Interviewer: The target is a YdhG-like domain-containing protein from Hyphomicrobiales.

Target sequence: MKSPPISAEVAAVFRNYPPSIRTCLIEVRQLIFSVAASTEEIGPLSETLKWGEPAYLTEVSKSGSTIRLGRISGQPNLCAIYFNCKTTLLDSFRAQFADVLTLSGDRAIILDPDRALPRAPLQICLLMALTYHRAKQLAIKKRARQRNAR

Starting binder: QLRFFSPEQFLRFFSTYFKMRYGGDAAELERLAAPEILEAYRRGRFKSDDELFALIARQAERVRRRLEARAQ

Structure prediction before any mutation:
């Protein structure tokens, strides 16, 4: 499965990670682009830096919320996928995936780079983030139809 | 860590995917289609988690089409 080349500015950030963290977060990057490629409504992703960290945005479709990748302050052997804390994503992840993912606060999936990624549940979580706003619009339309049908 | 997920975990992954792509209620989907969803998992021949996600995507489209046809 192929993802696009990393831009020079983002590549510099990946190069500065410790090797195991770099390998882990590059694998997560692959999953992000793979989910987007398999899901038409997400469209092309923008890759940039936010707060010095790789960030993935749906600027064209506006279907989702920003995903960031990074390290964890005070935990040099771990890394994380970060989500916008104003979304309900972590609540949803906790409800559906707490038995297979390590979740922290309102914004992070915690990853151990020395262990194999739980790729299938991560792909679902990444889909949820990348379609976050679109899914809310679908829910609004369904509720409006239910009110009108009564 | 394990490639294998229980049928319950698979149904949860499927229902979450379906709701995110097509909307609706997960409990309603499960009531209408859980045997079909679980049969697809039992019959699935996959060697990776990526193939599991692809199975979910394919079966979700099939289930969506069938449920839409029934509603018409």
């Amino acid at each position: 499965m192929k993802s696009p080349p990393i831009s020079a500015e983002v590549a510099a950030v990946f190069r500065n990670y410790p090797p195991s963290i770099r390998t882990c977060l590059i694998e997560v990057r692959q999953l992000i682009f793979s989910v987007a490629a398999s899901t038409e409504e997400i469209g092309p992703l923008s890759e940039t830096l936010k707060w010095g960290e790789p960030a993935y945005l749906t600027e064209v479709s506006k279907s989702g919320s920003t995903i960031r990748l990074g390290r964890i302050s005070g935990q040099p052997n771990l890394c994380a996928i970060y989500f916008n804390c104003k979304t309900t994503l972590l609540d949803s992840f906790r409800a559906q995936f707490a038995d297979v993912l390590t979740l922290s606060g309102d914004r992070a999936i915690i990853l151990d780079p020395d262990r194999a990624l739980p790729r299938a549940p991560l792909q679902i979580c990444l889909l949820m983030a990348l379609t976050y706003h679109r899914a809310k619009q679908l829910a609004i339309k369904k509720r409006a139809r239910q009110r009108n049908a009564r | 860590q394990l490639r294998f997920f229980s049928p319950e975990q698979f149904l949860r992954f499927f229902s979450t995917y379906f709701k995110m792509r097509y909307g609706g209620d997960a409990a309603e989907l499960e009531r209408l289609a859980a045997p079909e969803i679980l049969e697809a998992y039992r019959r699935g021949r996959f060697k990776s988690d990526d193939e599991l996600f692809a199975l979910i995507a394919r079966q979700a489209e099939r289930v969506r089409r069938r449920l839409e046809a029934r509603a018409q």

All structures and outcomes here are computed rather than measured, and real binding may differ.

The binder's Phe5, in a loop, rests against the target's Val100 and Pro121. Does F5Y compromise binding relative to the starting design?

Designer: No, it's a predicted improvement, and this mutant becomes the running best. Tyrosine keeps the aromatic ring and the same two partners, so the contacts don't explain the gain.

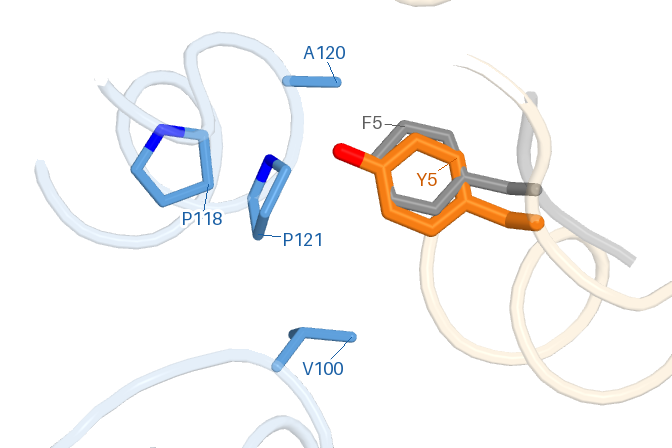
F5Y, with the old side chain gray, the new one orange, and target residues including Val100 and Pro121 blue. In every panel, a dashed line is a polar contact in that particular model; only those that persist from model to model count as bonds in the text.

Interviewer: Phe53, on binder helix 3, lies against the target's Gln123 and Ile124. Does F53R weaken or strengthen the association?

Designer: It weakens it greatly in the prediction, so Phe53 stays. Arginine retains only Gln123, and its long, charged side chain may suit this partly nonpolar patch poorly.

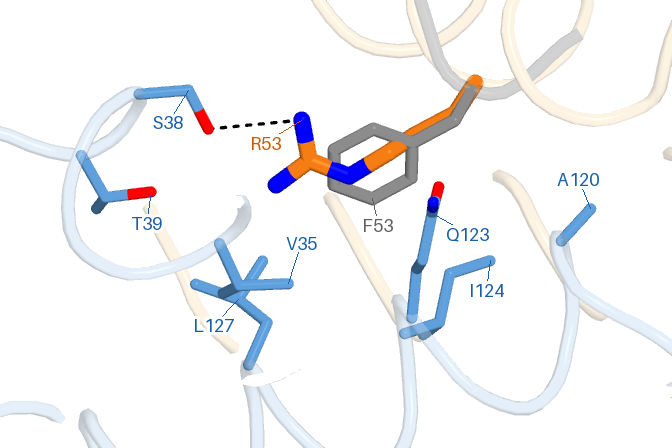
F53R near target Ala120, Gln123 and Ile124.

Interviewer: Thr16, on binder helix 1, touches the target's Phe97, Ile124 and Met128. Is T16A a neutral change?

Designer: Yes, it's modelled as about neutral and isn't kept. Alanine only grazes those residues and the target's Gln96, suggesting that threonine's packing contributes little.

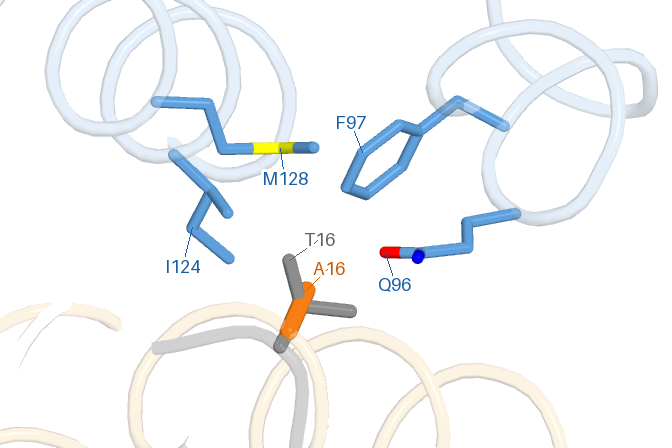
T16A beside target Gln96, Phe97, Ile124 and Met128.

Interviewer: Gln9, on binder helix 1, sits against the target's Asp99 and hydrogen-bonds to it. Is the Q9E mutant predicted to bind more strongly?

Designer: No, it appears to bind far more weakly, so Gln9 stays. Glutamate puts a negative charge beside Asp99, and the binder's Tyr5 loses contact with target Val100. Trading a hydrogen-bond donor for repulsion is the likely cause.

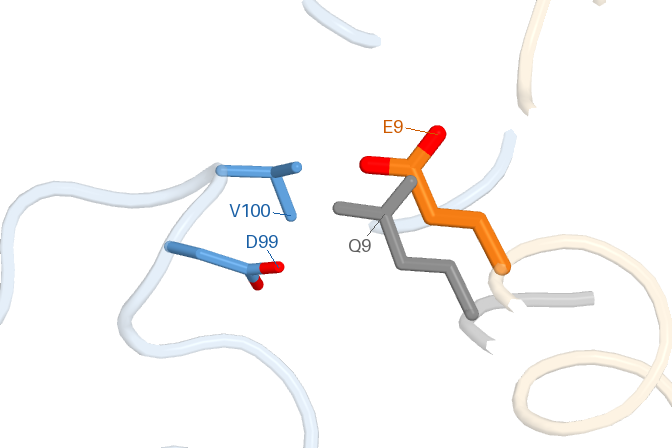
Q9E beside target Asp99 and Val100.

Interviewer: Asp49, on binder helix 3, nestles against the target's Arg119 and Ala120 and hydrogen-bonds to their backbone. Does D49W reduce binding?

Designer: Yes, predicted binding falls sharply, and the substitution is dropped. The mutant can't be placed reliably, so its contacts are unknown. Aspartate probably caps the exposed backbone amides at the start of a target helix, which tryptophan cannot do.

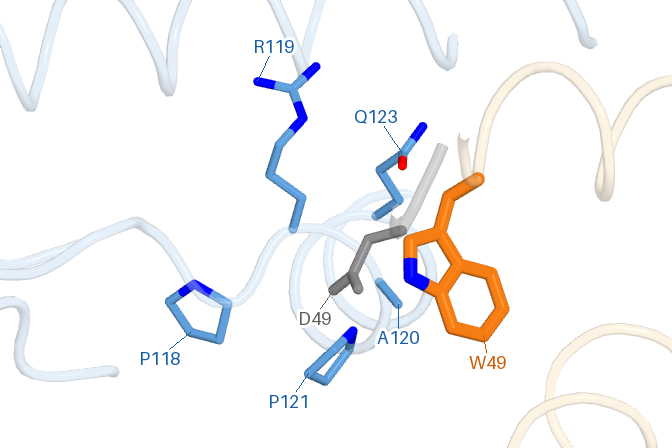
D49W near target Pro118, Arg119 and Ala120.

Interviewer: With Asp49 still holding that backbone, tell me what D49M does to affinity.

Designer: It lowers the expected affinity greatly, so Asp49 remains. Again the binder's placement is uncertain. Methionine is slimmer and more flexible than tryptophan, but presumably no replacement for the carboxylate's hydrogen bonds.

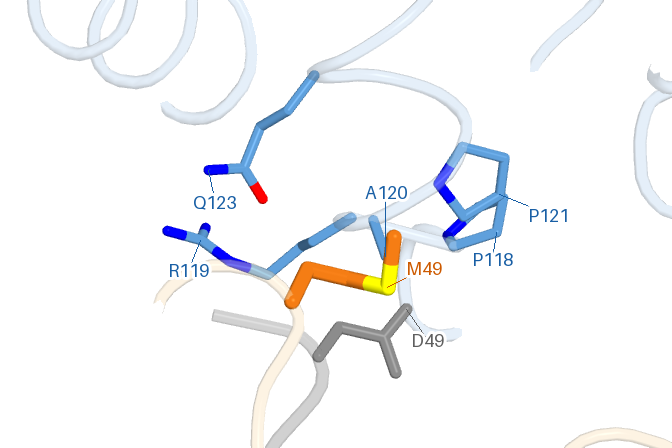
D49M, laid onto the earlier design's pose, near target Arg119 and Ala120.

Interviewer: Arg21, on binder helix 1, touches the target's Thr39 and Leu127 and forms a salt bridge with its Glu41. Binder Phe53 meets target Gln123 and Ile124. Do R21I and F53N together compromise binding relative to the running best?

Designer: Yes, severely in the prediction, and neither is kept. Ile21 holds only Leu127, while Asn53 touches target Ala120 and Gln123 and hydrogen-bonds to the latter. The lost salt bridge is a plausible cause, but the two effects can't be separated.

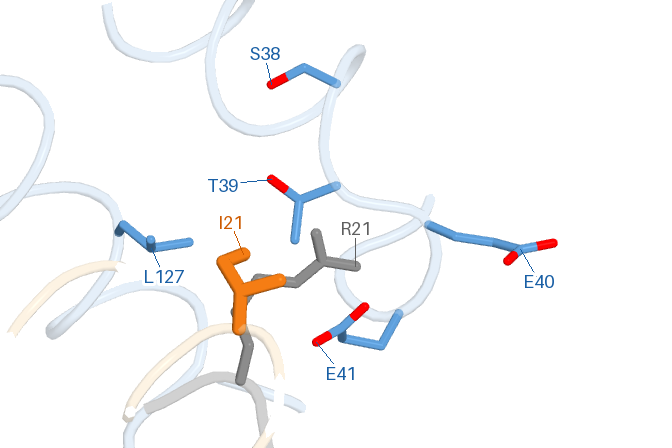
R21I near target Thr39, Glu41 and Leu127.

Interviewer: Tyr22, on binder helix 1, just brushes the target's Leu138 and Lys142. Does Y22F weaken or strengthen the association?

Designer: It does neither appreciably, as modelled, and Tyr22 stays. Phenylalanine makes the same glancing contacts, so the hydroxyl seems unimportant.

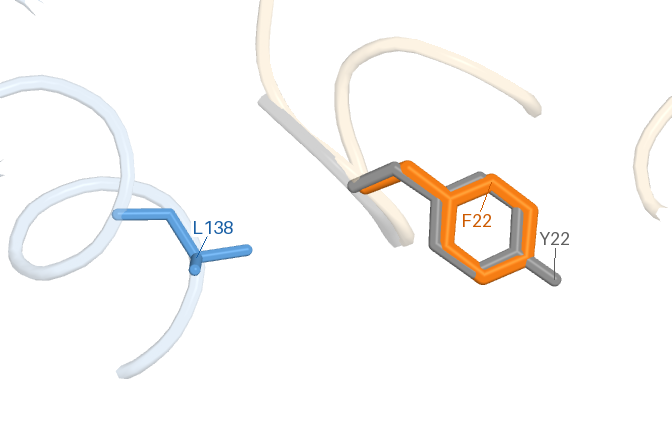
Y22F beside target Leu138.

Interviewer: Met20, on binder helix 1, lies against the target's Leu127, Met128 and Ala135, and binder Phe53 still meets target Gln123 and Ile124. Is M20A with F53V a neutral change?

Designer: No, it's predicted to be beneficial, and both join F5Y in the running best. Ala20 keeps Leu127 and Met128 and makes a backbone hydrogen bond to target Thr131. Val53 touches target Ala120 and Gln123. The binder's Asp50 gains a hydrogen bond to Gln123, though its Tyr5 leaves target Pro121. Smaller side chains may let the helices settle closer, but neither substitution can take the credit alone.

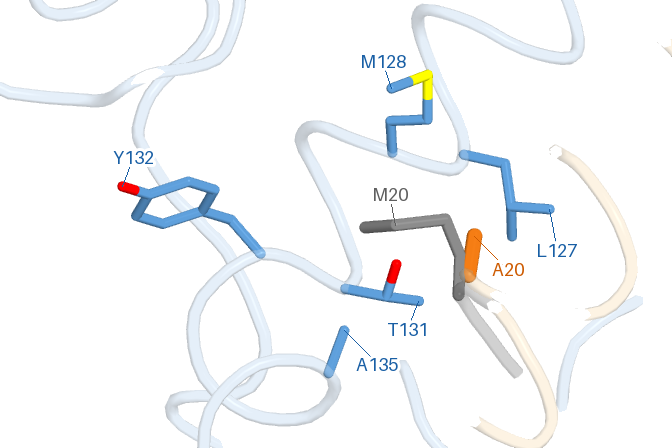
M20A near target Leu127, Met128, Thr131 and Ala135.

Interviewer: Binder Asp49 still bonds to the backbone of target Arg119 and Ala120. Is the D49K mutant predicted to bind more strongly?

Designer: No, it appears to bind much more weakly and is set aside. No dependable arrangement emerges. Lysine's charged group can't accept those hydrogen bonds and may also be repelled by Arg119.

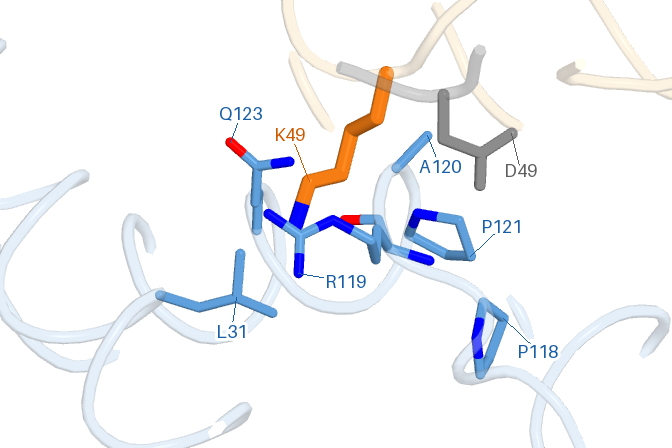
D49K, laid onto the earlier design's pose, near target Arg119 and Ala120.

Interviewer: Does D49Y, replacing the same backbone-bonded aspartate, reduce binding?

Designer: Yes, it reduces computed binding greatly, so Asp49 stays. Tyrosine still touches target Arg119 and Ala120, but without the hydrogen bonds, and binder Arg21 loses target Leu127. Contact alone seems insufficient here.

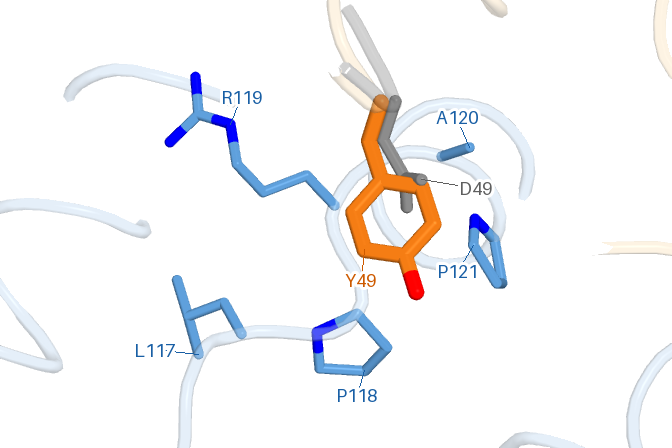
D49Y beside target Pro118, Arg119 and Ala120.

Interviewer: Ala27, on binder helix 2, has no consistent contact with the target. Tell me what A27E does to affinity.

Designer: It leaves predicted affinity about unchanged and isn't adopted. Glutamate finds no lasting partner either, which probably explains why the charge is tolerated.

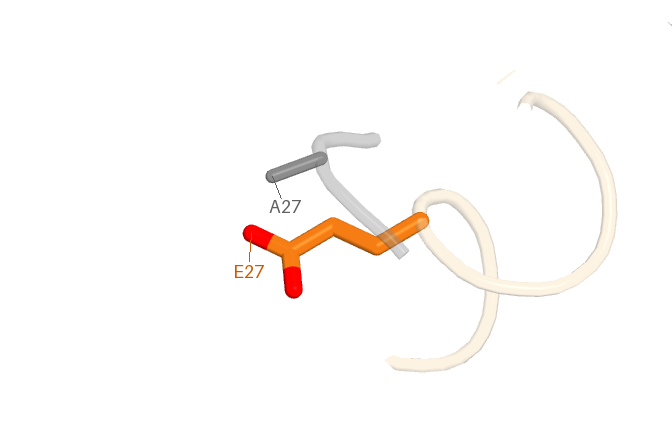
A27E, with the old binder laid onto the new pose and no target residue close enough to draw.

Interviewer: Leu2, in a binder loop, also lacks a regular target partner. Does L2F compromise binding relative to the running best?

Designer: No, it roughly matches it in the prediction, and Leu2 stays. Phenylalanine doesn't engage the target steadily either. Binder Tyr5 and Phe13 pick up target Pro121 and Val100 respectively, without evident benefit.

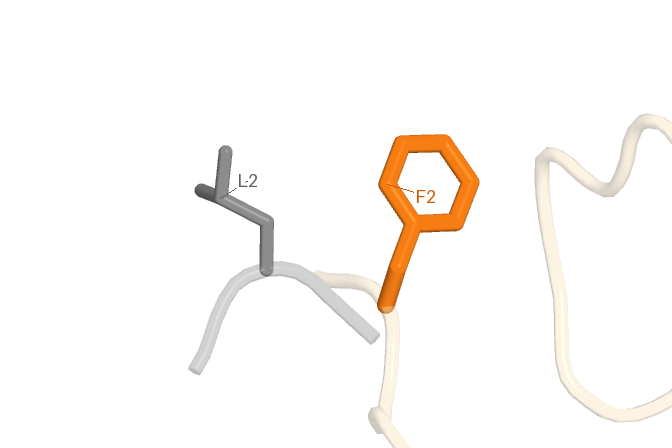
L2F, with the old binder laid onto the new pose and no target residue near enough to show.

Interviewer: Binder Thr16 touches target Phe97, Ile124 and Met128, while binder Val53 touches target Ala120 and Gln123. Does T16S with V53T weaken or strengthen the association?

Designer: Neither, as computed, so the running best stands. Ser16 keeps only Phe97, and Thr53 keeps Gln123, adding a hydrogen bond to it. Binder Gln9 and Phe13 gain packing against target Asp99 and Val100 respectively. Both substitutions may be mild, or their effects may cancel.

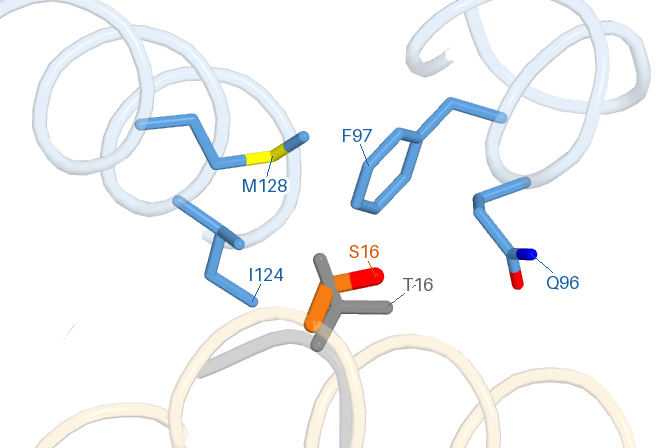
T16S near target Phe97, Ile124 and Met128.

Interviewer: T16L puts a larger side chain where Thr16 meets those three target residues. Is that a neutral change?

Designer: Yes, it's predicted to be about neutral, and Thr16 remains. Leucine touches target Gln96, Phe97 and Met128. Target Ile124 trades binder Phe13 for Tyr17, and binder Tyr5 regains target Pro121. The interface seems to accommodate several sizes here.

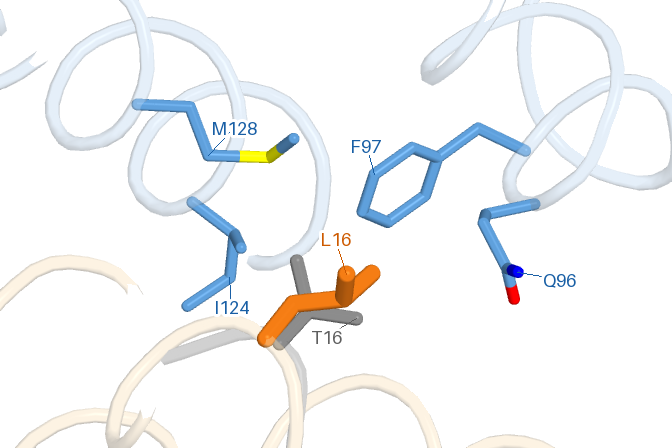
T16L beside target Gln96, Phe97, Ile124 and Met128.

Interviewer: Asp25, in a binder loop, skims the target's Lys142. Asp50, on binder helix 3, forms a salt bridge with target Arg119 and a hydrogen bond with Gln123. Is the mutant with D25Y and D50Y predicted to bind more strongly?

Designer: No, it appears to bind far more weakly, and both are dropped. Neither tyrosine holds a target contact, the binder shifts, and its Arg21 loses both target Leu127 and a backbone hydrogen bond to target Arg134. Losing Asp50's polar partners is the likelier cause, though no mutant isolates it.

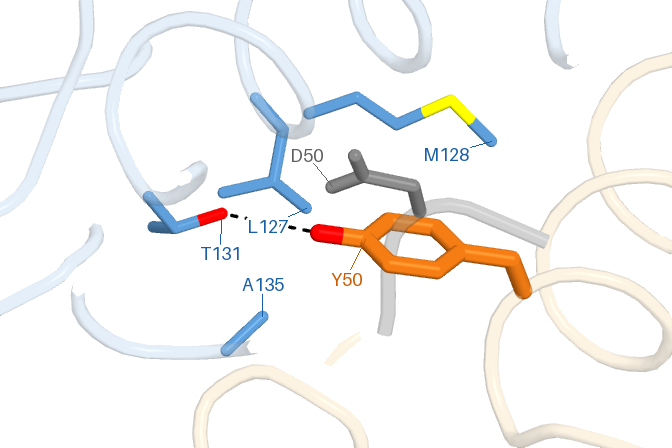
D50Y, with the old binder laid onto the new pose, and target Leu127, Met128, Thr131 and Ala135.

Interviewer: Phe13, on binder helix 1, sits against the target's Phe97, Pro121 and Ile124. Does F13E reduce binding?

Designer: Yes, modelled binding drops steeply, so Phe13 stays. The mutant has no trustworthy placement, but burying a carboxylate among those nonpolar residues would probably be costly.

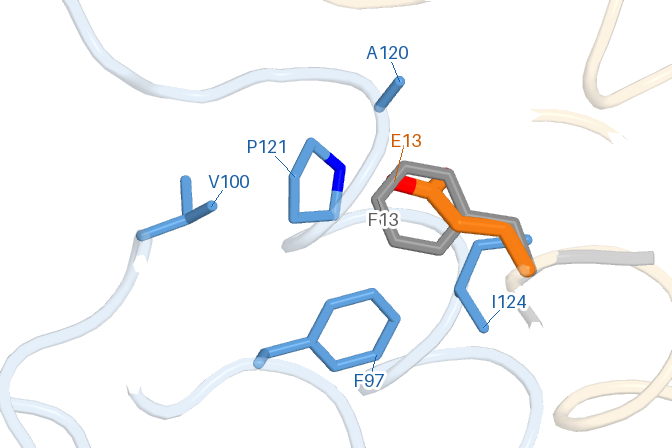
F13E near target Phe97, Pro121 and Ile124.

Interviewer: Arg12, on binder helix 1, leans on target Gln96, hydrogen-bonds to its backbone and forms a salt bridge with target Asp99. Tell me what R12G does to affinity.

Designer: It leaves expected affinity about the same and isn't carried forward. Glycine scarcely reaches Gln96, so the contacts don't explain the result. Perhaps those polar interactions gain little over contact with water.

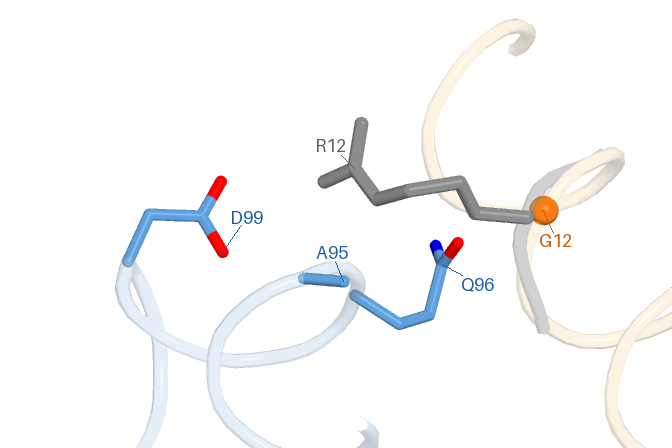
R12G near target Ala95, Gln96 and Asp99.

Interviewer: Which design is best overall?

Designer: The one carrying F5Y, M20A and F53V. It is predicted to be far better than the start, with a confidently modelled interface in which its Tyr5 rests on target Ala120.

Final binder: QLRFYSPEQFLRFFSTYFKARYGGDAAELERLAAPEILEAYRRGRFKSDDELVALIARQAERVRRRLEARAQ

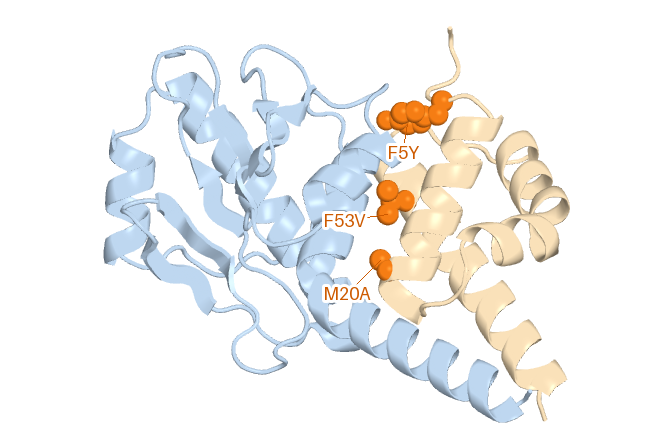
The whole final complex, with the target pale blue, the binder pale orange, and the side chains from F5Y, M20A and F53V as orange spheres.

Interviewer: What does this target want from a binder?

Designer: The predictions favor aspartate at binder position 49 to hydrogen-bond with the backbone of target Arg119 and Ala120, a nonpolar ring at 13 against target Phe97, Pro121 and Ile124, and a neutral hydrogen-bond donor at 9 facing target Asp99. Tyrosine is preferred to phenylalanine at 5.

On evidence from paired substitutions only, they also favor the binder's Arg21 and Asp50 opposite the target's Glu41 and Arg119, and compact side chains at 20 and 53. Binder positions 2, 12, 16, 22 and 27 tolerate the substitutions tried. The predictions argue against negative charge at 9 or 13, arginine at 53, and bulky or positive replacements for Asp49.